A helical valine, flanked in sequence by a serine and an arginine, stands at the centre of the isochorismatase site considered here. The binder is an antibody Fv. All structures and effects are computational, with each verdict resting on a predicted interface rather than an assay.

Target sequence: MALTLDQLRADVADILGEDPEEIPVDENLVDYGLDSVRLMSLAAAWRRDHGIEVAFADLAEKPALEAWAPLLGVTG

Starting design: VH: QVQLVQSGAEVKKPGSSVKVSCKASGYTFTDYVIHWVRQAPGQGLEWIGVIHTESGETAYNQKFKGRATITADKSTSTAYMELSSLRSEDTAVYYCARDMRTPKSLEGGMDVWGQGTLVTVSS VL: QIQLTQSPSSLSASVGDRVTITCSASSSIYDLYWYQQKPGKAPKAWIYKATNLFSGVPSRFSGSGSGTDYTLTISSLQPEDFATYYCQQSSLFPNTFGGGTKVEIK

This is the structural model for those sequences.
């Protein structure tokens, strides 16, 4: 179950209450409303729905899509 | 009615452990995270950690990492916080609180708190 | 971790007074919350996301601010408003609370 870039962007947009087009690739998502509980919820959903094993601390270190993509194994 | 009911007060000796329970009712337990927060007498609120009740994942204040263990039992809708190697400065009221994780409501925050559990550590 | 500094730590005021409490964050945050606590009781959720009142909170309360500087204001203090108020951030773990502001009868 690979996560695509479109799916990553959509999941982030959904948890932030934004349109996917509004989610930047290279900016800090905390500036867009990401918080610690929302991040924990994303990680749990990715594990459940895609079998992705990622440490919350690794996502929190650089909360941006471009930093997350390699950690999550995003293809395409 | 949504509520969190905690276990009763405890008196402990230094070096021992305490485990506080937090039973949820009136809502779907796995829809919320559970925070643990303490308050020493006359002091402010101190965040201990949180558990994602669906996945069992936790995060801790580094001050308590290695001593605090937060767990949840989905079948009984109960969260637990265990604090080991107790010291006198751990004397506090310990609270559990739920927090909404859905982004669509925009509320978030610790909207429902347990009644608190006094843990007294003395020799 | 993000430190929250509340000011003042305590204040005395009369019924009818306008009261302002501040919360300053050590770095920019998005999710600032306010809680009211009365002695011997658990905190109550009061304001979420800086400006929004939780259900049942009187309209004389308001919140404002963004980035690092936030305020809670009571436009006309009532007897039931004497309590300790805490700010809290949820942007990063560890979540942190301000030191509290105790509002007392003058």
């Amino acid at each position: 179950m690979a996560l695509t870039l479109d799916q990553l962007r959509a999941d982030v947009a959904d948890i932030l209450g934004e349109d996917p087009e509004e989610i930047p690739v290279d900016e800090n998502l905390v500036d867009y409303g990401l918080d610690s509980v929302r991040l924990m919820s994303l990680a749990a959903a990715w594990r459940r729905d895609h079998g992705i094993e990622v440490a919350f601390a690794d996502l929190a270190e650089k909360p941006a899509l471009e930093a997350w993509a390699p950690l999550l194994g995003v293809t395409g | 009615q949504v509520q969190l009911v905690q276990s009763g007060a405890e008196v402990k000796k230094p070096g021992s452990s305490v485990k506080v329970s937090c039973k949820a009712s009136g809502y779907t337990f796995t829809d919320y995270v559970i925070h643990w927060v303490r308050q020493a007498p006359g002091q402010g609120l101190e965040w201990i950690g949180v558990i994602h009740t669906e996945s069992g994942e936790t995060a801790y204040n580094q001050k308590f990492k290695g001593r605090a263990t937060i767990t949840a039992d989905k079948s009984t809708s109960t969260a637990y916080m265990e604090l080991s190697s107790l010291r006198s400065e751990d004397t506090a009221v310990y609270y559990c609180a739920r927090d909404m994780r859905t982004p669509k409501s925009l509320e978030g925050g610790m909207d429902v708190w347990g009644q608190g559990t006094l843990v007294t550590v003395s020799s | 971790q993000i430190q929250l500094t509340q000011s003042p730590s305590s204040l005395s005021a009369s019924v009818g007074d306008r009261v302002t409490i501040t919360c300053s964050a050590s770095s920019s945050i998005y999710d600032l919350y306010w809680y009211q606590q009365k002695p011997g009781k658990a905190p109550k959720a009061w304001i979420y996301k800086a400006t929004n009142l939780f259900s049942g909170v009187p309209s004389r309360f308001s919140g404002s601010g963004s980035g690092t500087d936030y305020t809670l204001t009571i436009s006309s203090l009532q007897p039931e408003d004497f309590a300790t108020y805490y700010c809290q951030q949820s942007s990063l773990f560890p979540n942190t609370f301000g030191g509290g502001t105790k509002v007392e009868i003058k």

Numbering is sequential along each chain. Binder residues carry the prefix VH or VL, and unprefixed residues belong to the target. Initially, VH Val33, VH Asp99 and VH Arg101 surround the central valine, Val37, while CDR-H2 covers Met40 and CDR-L3 hydrogen-bonds to Ser36. Each mutant is compared with its parent, the best design so far.

## VL Y30G

This mutation removes a CDR-L1 ring that rests against Gly33. The mutant is predicted to bind about as strongly as the parent, which is retained. The glycine only grazes Val30, and VH Glu54 gains a salt bridge to Arg48. The ring appears dispensable.

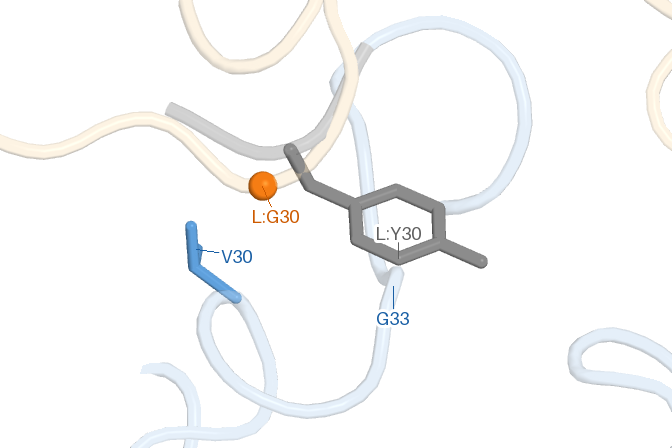
VL Y30G near Val30 and Gly33, with the old side chain gray, the new residue orange and target residues blue. The close-ups each come from a single predicted structure, whose polar contacts are dashed; the text follows the consensus of the predictions, so the two can differ.

## VL S91D

Aspartate replaces a CDR-L3 serine whose backbone hydrogen-bonds to that of Ser36. The computed effect is neutral, and the serine stays. The bond survives, as expected of a main-chain interaction, although VL Asp31 loses its salt bridge to Arg38.

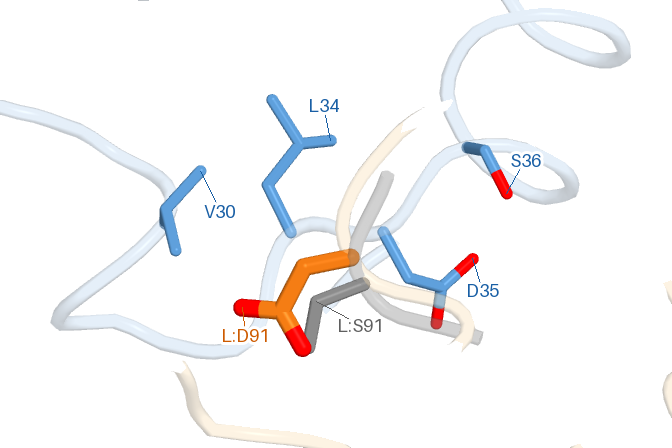
VL S91D beside Leu34, Asp35 and Ser36.

## VH K104H

Histidine replaces a CDR-H3 lysine that has no persistent target contact. The prediction is a draw, leaving the parent in place. The histidine merely brushes Asp14, while Arg38 trades its salt bridge with VL Asp31 for a hydrogen bond to the VH Ser105 backbone, perhaps an even exchange.

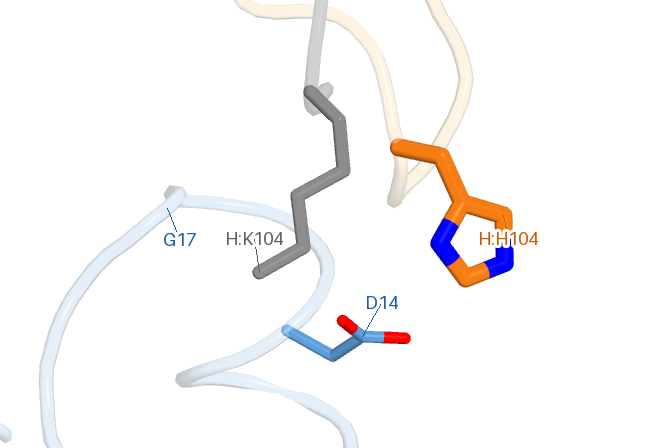
VH K104H near Asp14 and Gly17.

## VH E57S

In CDR-H2, VH Glu57 lies against Arg47 and forms a salt bridge with it. Given serine instead, the binder is expected to bind no differently, and the glutamate is kept. Serine makes only glancing contact with Met40, suggesting that the lost bridge contributes little.

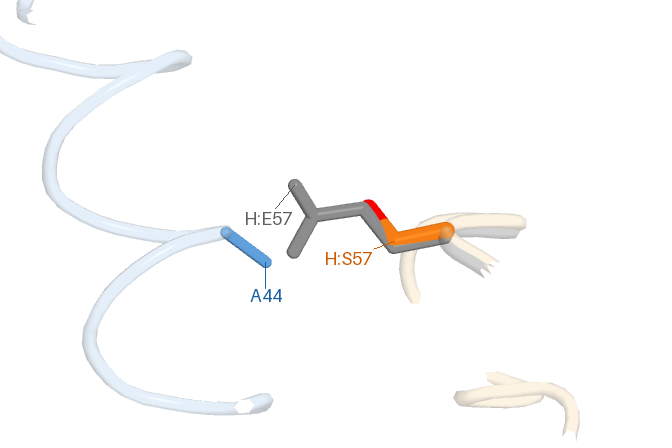
VH E57S near Ala44, with the parent superimposed on the new pose.

## VH S55Y/VL L92F

The original CDR-H2 serine skims Ala44 and Arg47, and the CDR-L3 leucine skims Ser36. In the model the pair seems neutral for binding, and neither is adopted. Tyrosine reaches Ala44, Ala45 and Arg48, whereas phenylalanine remains marginal. VH His52 leaves Met40 and Ala44 for Ser41, so new contacts may simply replace old ones.

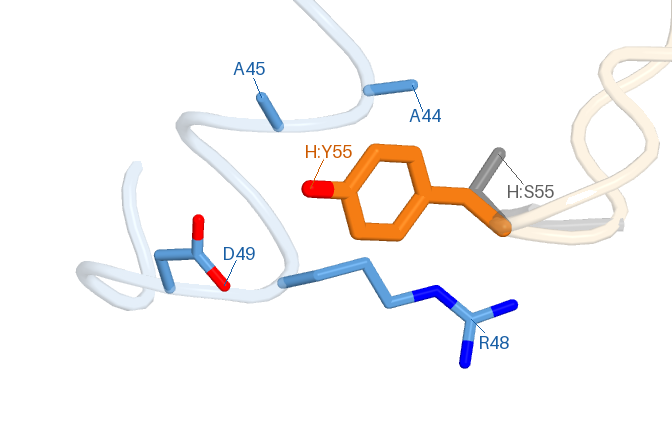
VH S55Y near Ala44, Ala45 and Arg48, with the parent superimposed on the new pose.

## VH H52L

Leucine replaces the CDR-H2 histidine lying against Met40 and Ala44. Predicted binding matches that of the parent, which stands. Leucine gives up Ala44 but retains Met40, now also touched by VH Ala59, and nonpolar cover of the methionine may suffice.

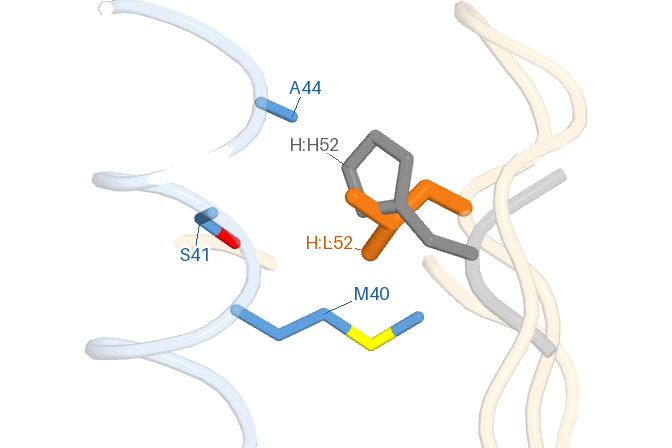
VH H52L beside Met40, Ser41 and Ala44.

## VH E57D/VL I29K

These mutations shorten the acid paired with Arg47 and put lysine in place of a CDR-L1 isoleucine lacking stable target contact. The computed effect is favorable, and the double mutant becomes the parent. Aspartate keeps the salt bridge, while lysine lies against the target's Asp31, where a positive charge is plausibly welcome. Elsewhere, VL Leu92 gains Val30 and VL Asp31 loses its bridge to Arg38. This comparison cannot apportion credit between the mutations.

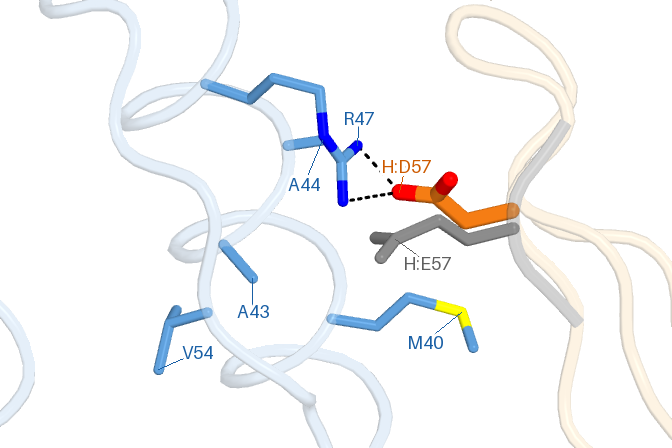
VH E57D near Met40, Ala44 and Arg47.

## VH H52T/VL S91Y

In the parent, VH His52 contacts Met40 and VL Ser91 bonds to the Ser36 backbone. The pair of mutations is a predicted loss and is set aside. Tyrosine keeps that bond and reaches Val30 and Ala60, but threonine scarcely meets Met40. The pose shifts, and VH Arg101 loses Asp35 and Val37. Either reduced methionine cover or the added bulk could be responsible.

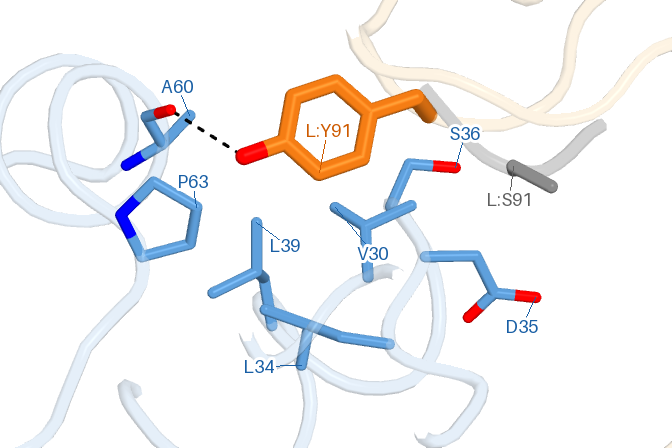
VL S91Y among Val30, Ser36, Ala60 and Pro63.

## VH R101F

This CDR-H3 arginine touches Asp35, Val37 and Arg38, forming a salt bridge with the aspartate but sitting near the like charge of Arg38. With phenylalanine here, the binder is expected to bind better, and the mutation is carried forward. The ring lies against Ile15, Val37 and Arg38, and VH Leu106 also reaches Ile15. Nonpolar packing and relief of repulsion probably outweigh the lost bridge.

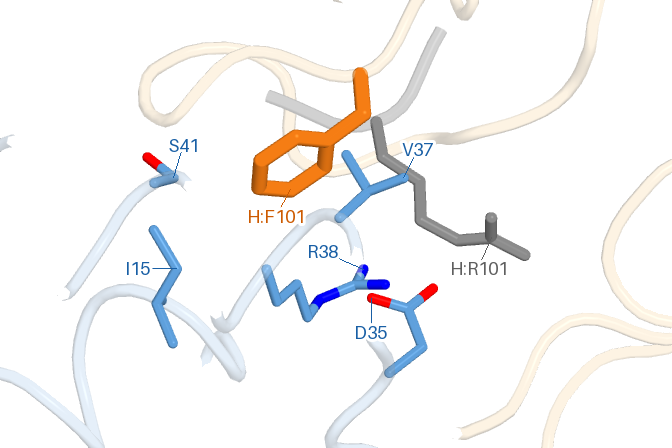
VH R101F among Ile15, Asp35, Val37 and Arg38.

## VH D57E

Glutamate returns in place of the CDR-H2 aspartate paired with Arg47. The reversal seems to leave computed binding unchanged, so aspartate remains. The longer acid instead contacts Phe56 and hydrogen-bonds to its backbone. This tolerance points to VL I29K as the source of the earlier gain, although the background has since changed.

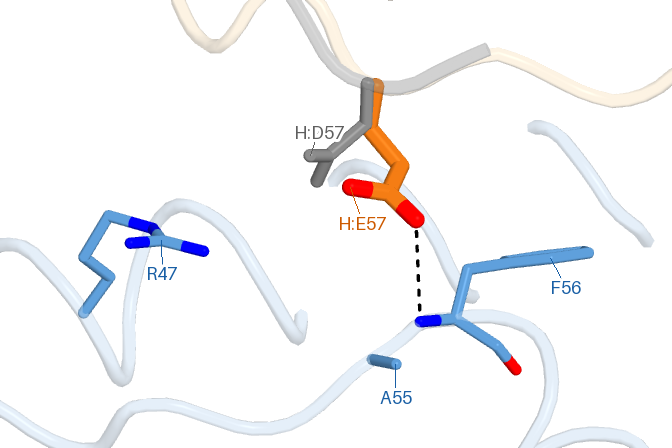
VH D57E near Arg47, Ala55 and Phe56.

## VL Y30V

Valine replaces the CDR-L1 tyrosine, which now rests on Tyr32 and Gly33. The mutant is modelled as binding about as strongly as the parent and is not adopted. Valine makes no lasting contact, reinforcing the inference from glycine that this ring adds little.

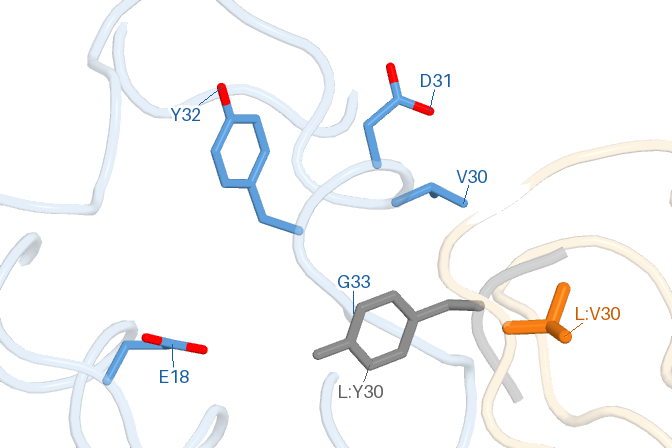
VL Y30V near the target's Val30, Tyr32 and Gly33.

## VH D99V

Valine replaces an aspartate at the base of CDR-H3 that now only grazes Val37. The predicted effect is strongly unfavorable, and the aspartate is kept. Valine has no stable target contact, VH Phe101 loses Ile15 and Arg38, and VH Leu106 loses Ile15. The aspartate may therefore hold the loop in a shape that presents these residues.

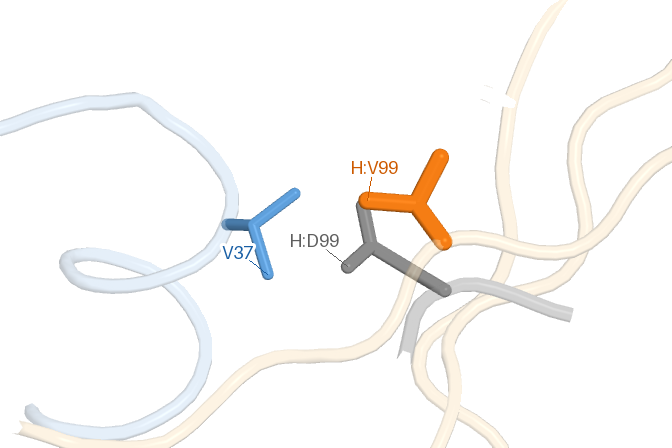
VH D99V beside Val37.

## VL F93R

Arginine replaces a CDR-L3 phenylalanine that contacts Ser36, Met40 and Phe56 and bonds to Ser36 through its backbone. The mutation is a predicted win and joins the parent. Arginine itself only brushes Ala60, but VL Tyr30 gains Val30, VL Leu92 gains Leu34, and VL Asp31 no longer lies near the like charge of Asp35. The benefit may be indirect, since the arginine's own contacts do not explain it.

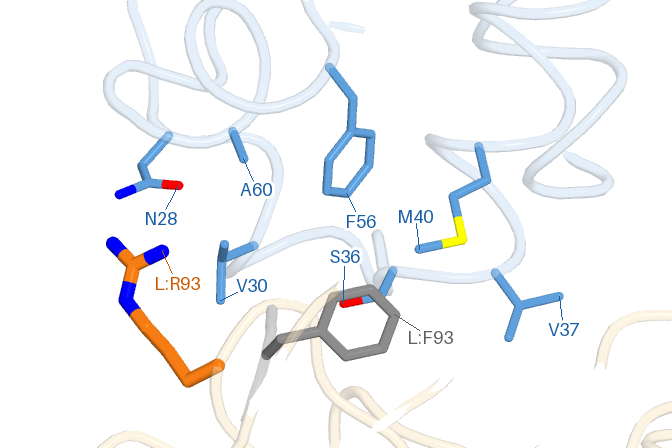
VL F93R near Ser36, Met40, Phe56 and Ala60.

## VL S90V

This CDR-L3 serine touches Asp35 and hydrogen-bonds to it. With valine substituted, binding is expected to be much the same, and serine stays. Valine keeps the contact without the bond, while a restored backbone bond between VL Ser91 and Ser36 may compensate.

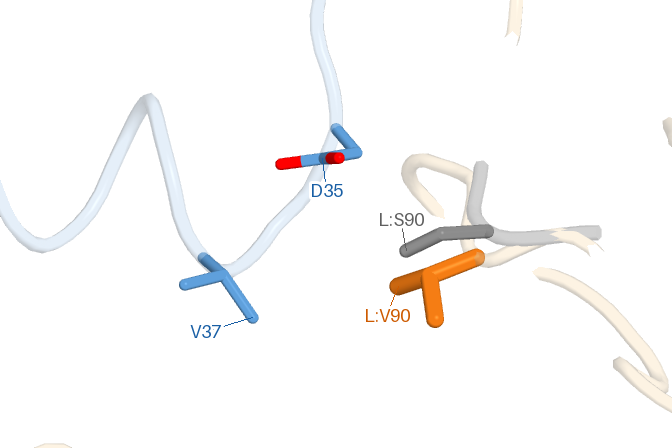
VL S90V beside Asp35 and Val37.

## VH L106W

Tryptophan replaces the CDR-H3 leucine that lies against Ile15 and bonds through its backbone to Arg38. The change appears to hurt predicted binding, so leucine is retained. The backbone bond persists, but the indole sits on Asp14 and Gly17 instead, and VL Tyr30 loses its packing against Val30. The ring is probably too large for the space beside Ile15.

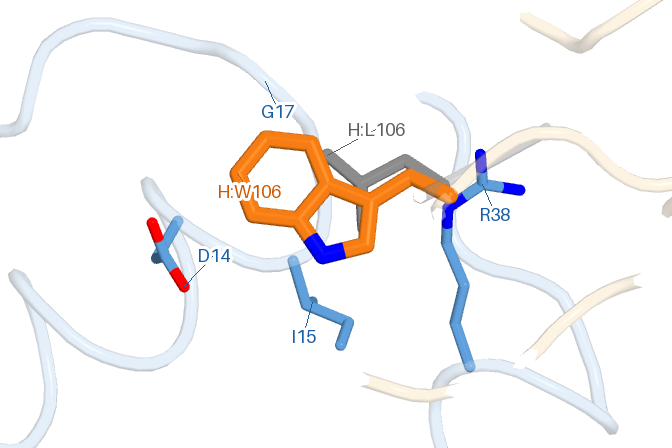
VH L106W among Asp14, Ile15, Gly17 and Arg38.

## The resulting design and its site

The best design overall is VH E57D/VH R101F/VL I29K/VL F93R. It is predicted to bind far better than the starting design, with a confidently modelled interface.

Final design: VH: QVQLVQSGAEVKKPGSSVKVSCKASGYTFTDYVIHWVRQAPGQGLEWIGVIHTESGDTAYNQKFKGRATITADKSTSTAYMELSSLRSEDTAVYYCARDMFTPKSLEGGMDVWGQGTLVTVSS VL: QIQLTQSPSSLSASVGDRVTITCSASSSKYDLYWYQQKPGKAPKAWIYKATNLFSGVPSRFSGSGSGTDYTLTISSLQPEDFATYYCQQSSLRPNTFGGGTKVEIK

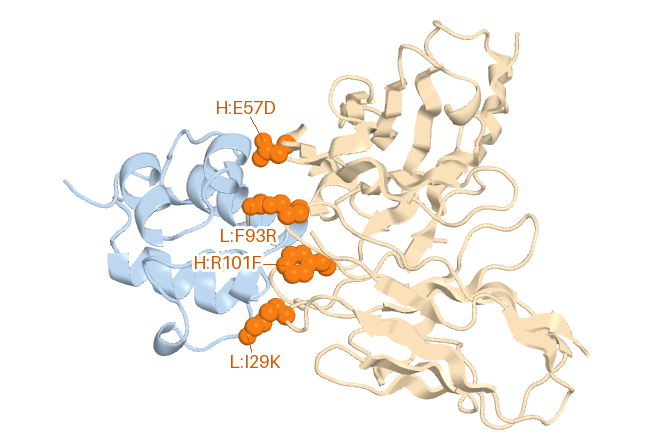
The final complex, with the target pale blue, the binder pale orange and side chains that differ from the start as orange spheres.

The predictions favor nonpolar cover of Ile15, Val37 and the adjoining Arg38, supplied by an aromatic VH Phe101 and a moderately sized VH Leu106, with VH Asp99 apparently supporting their loop. VH Val33 also covers Val37, while VH Val50 and VH His52 cover Met40, where leucine can stand in for the histidine. On the VL side, they favor arginine over phenylalanine at position 93 and probably lysine at position 29, facing the target's Asp31. VL Leu92 lies broadly against the surface around Val30, Leu34 and Leu39. VH position 57 and VL positions 30 and 90 tolerate the alternatives examined.

The predictions disfavor arginine at VH position 101 beside Arg38, tryptophan at VH position 106, the combination VH H52T/VL S91Y and, most strongly, valine in place of VH Asp99. Extra peripheral contacts appear to matter less than keeping CDR-H3 seated on Ile15 and Val37.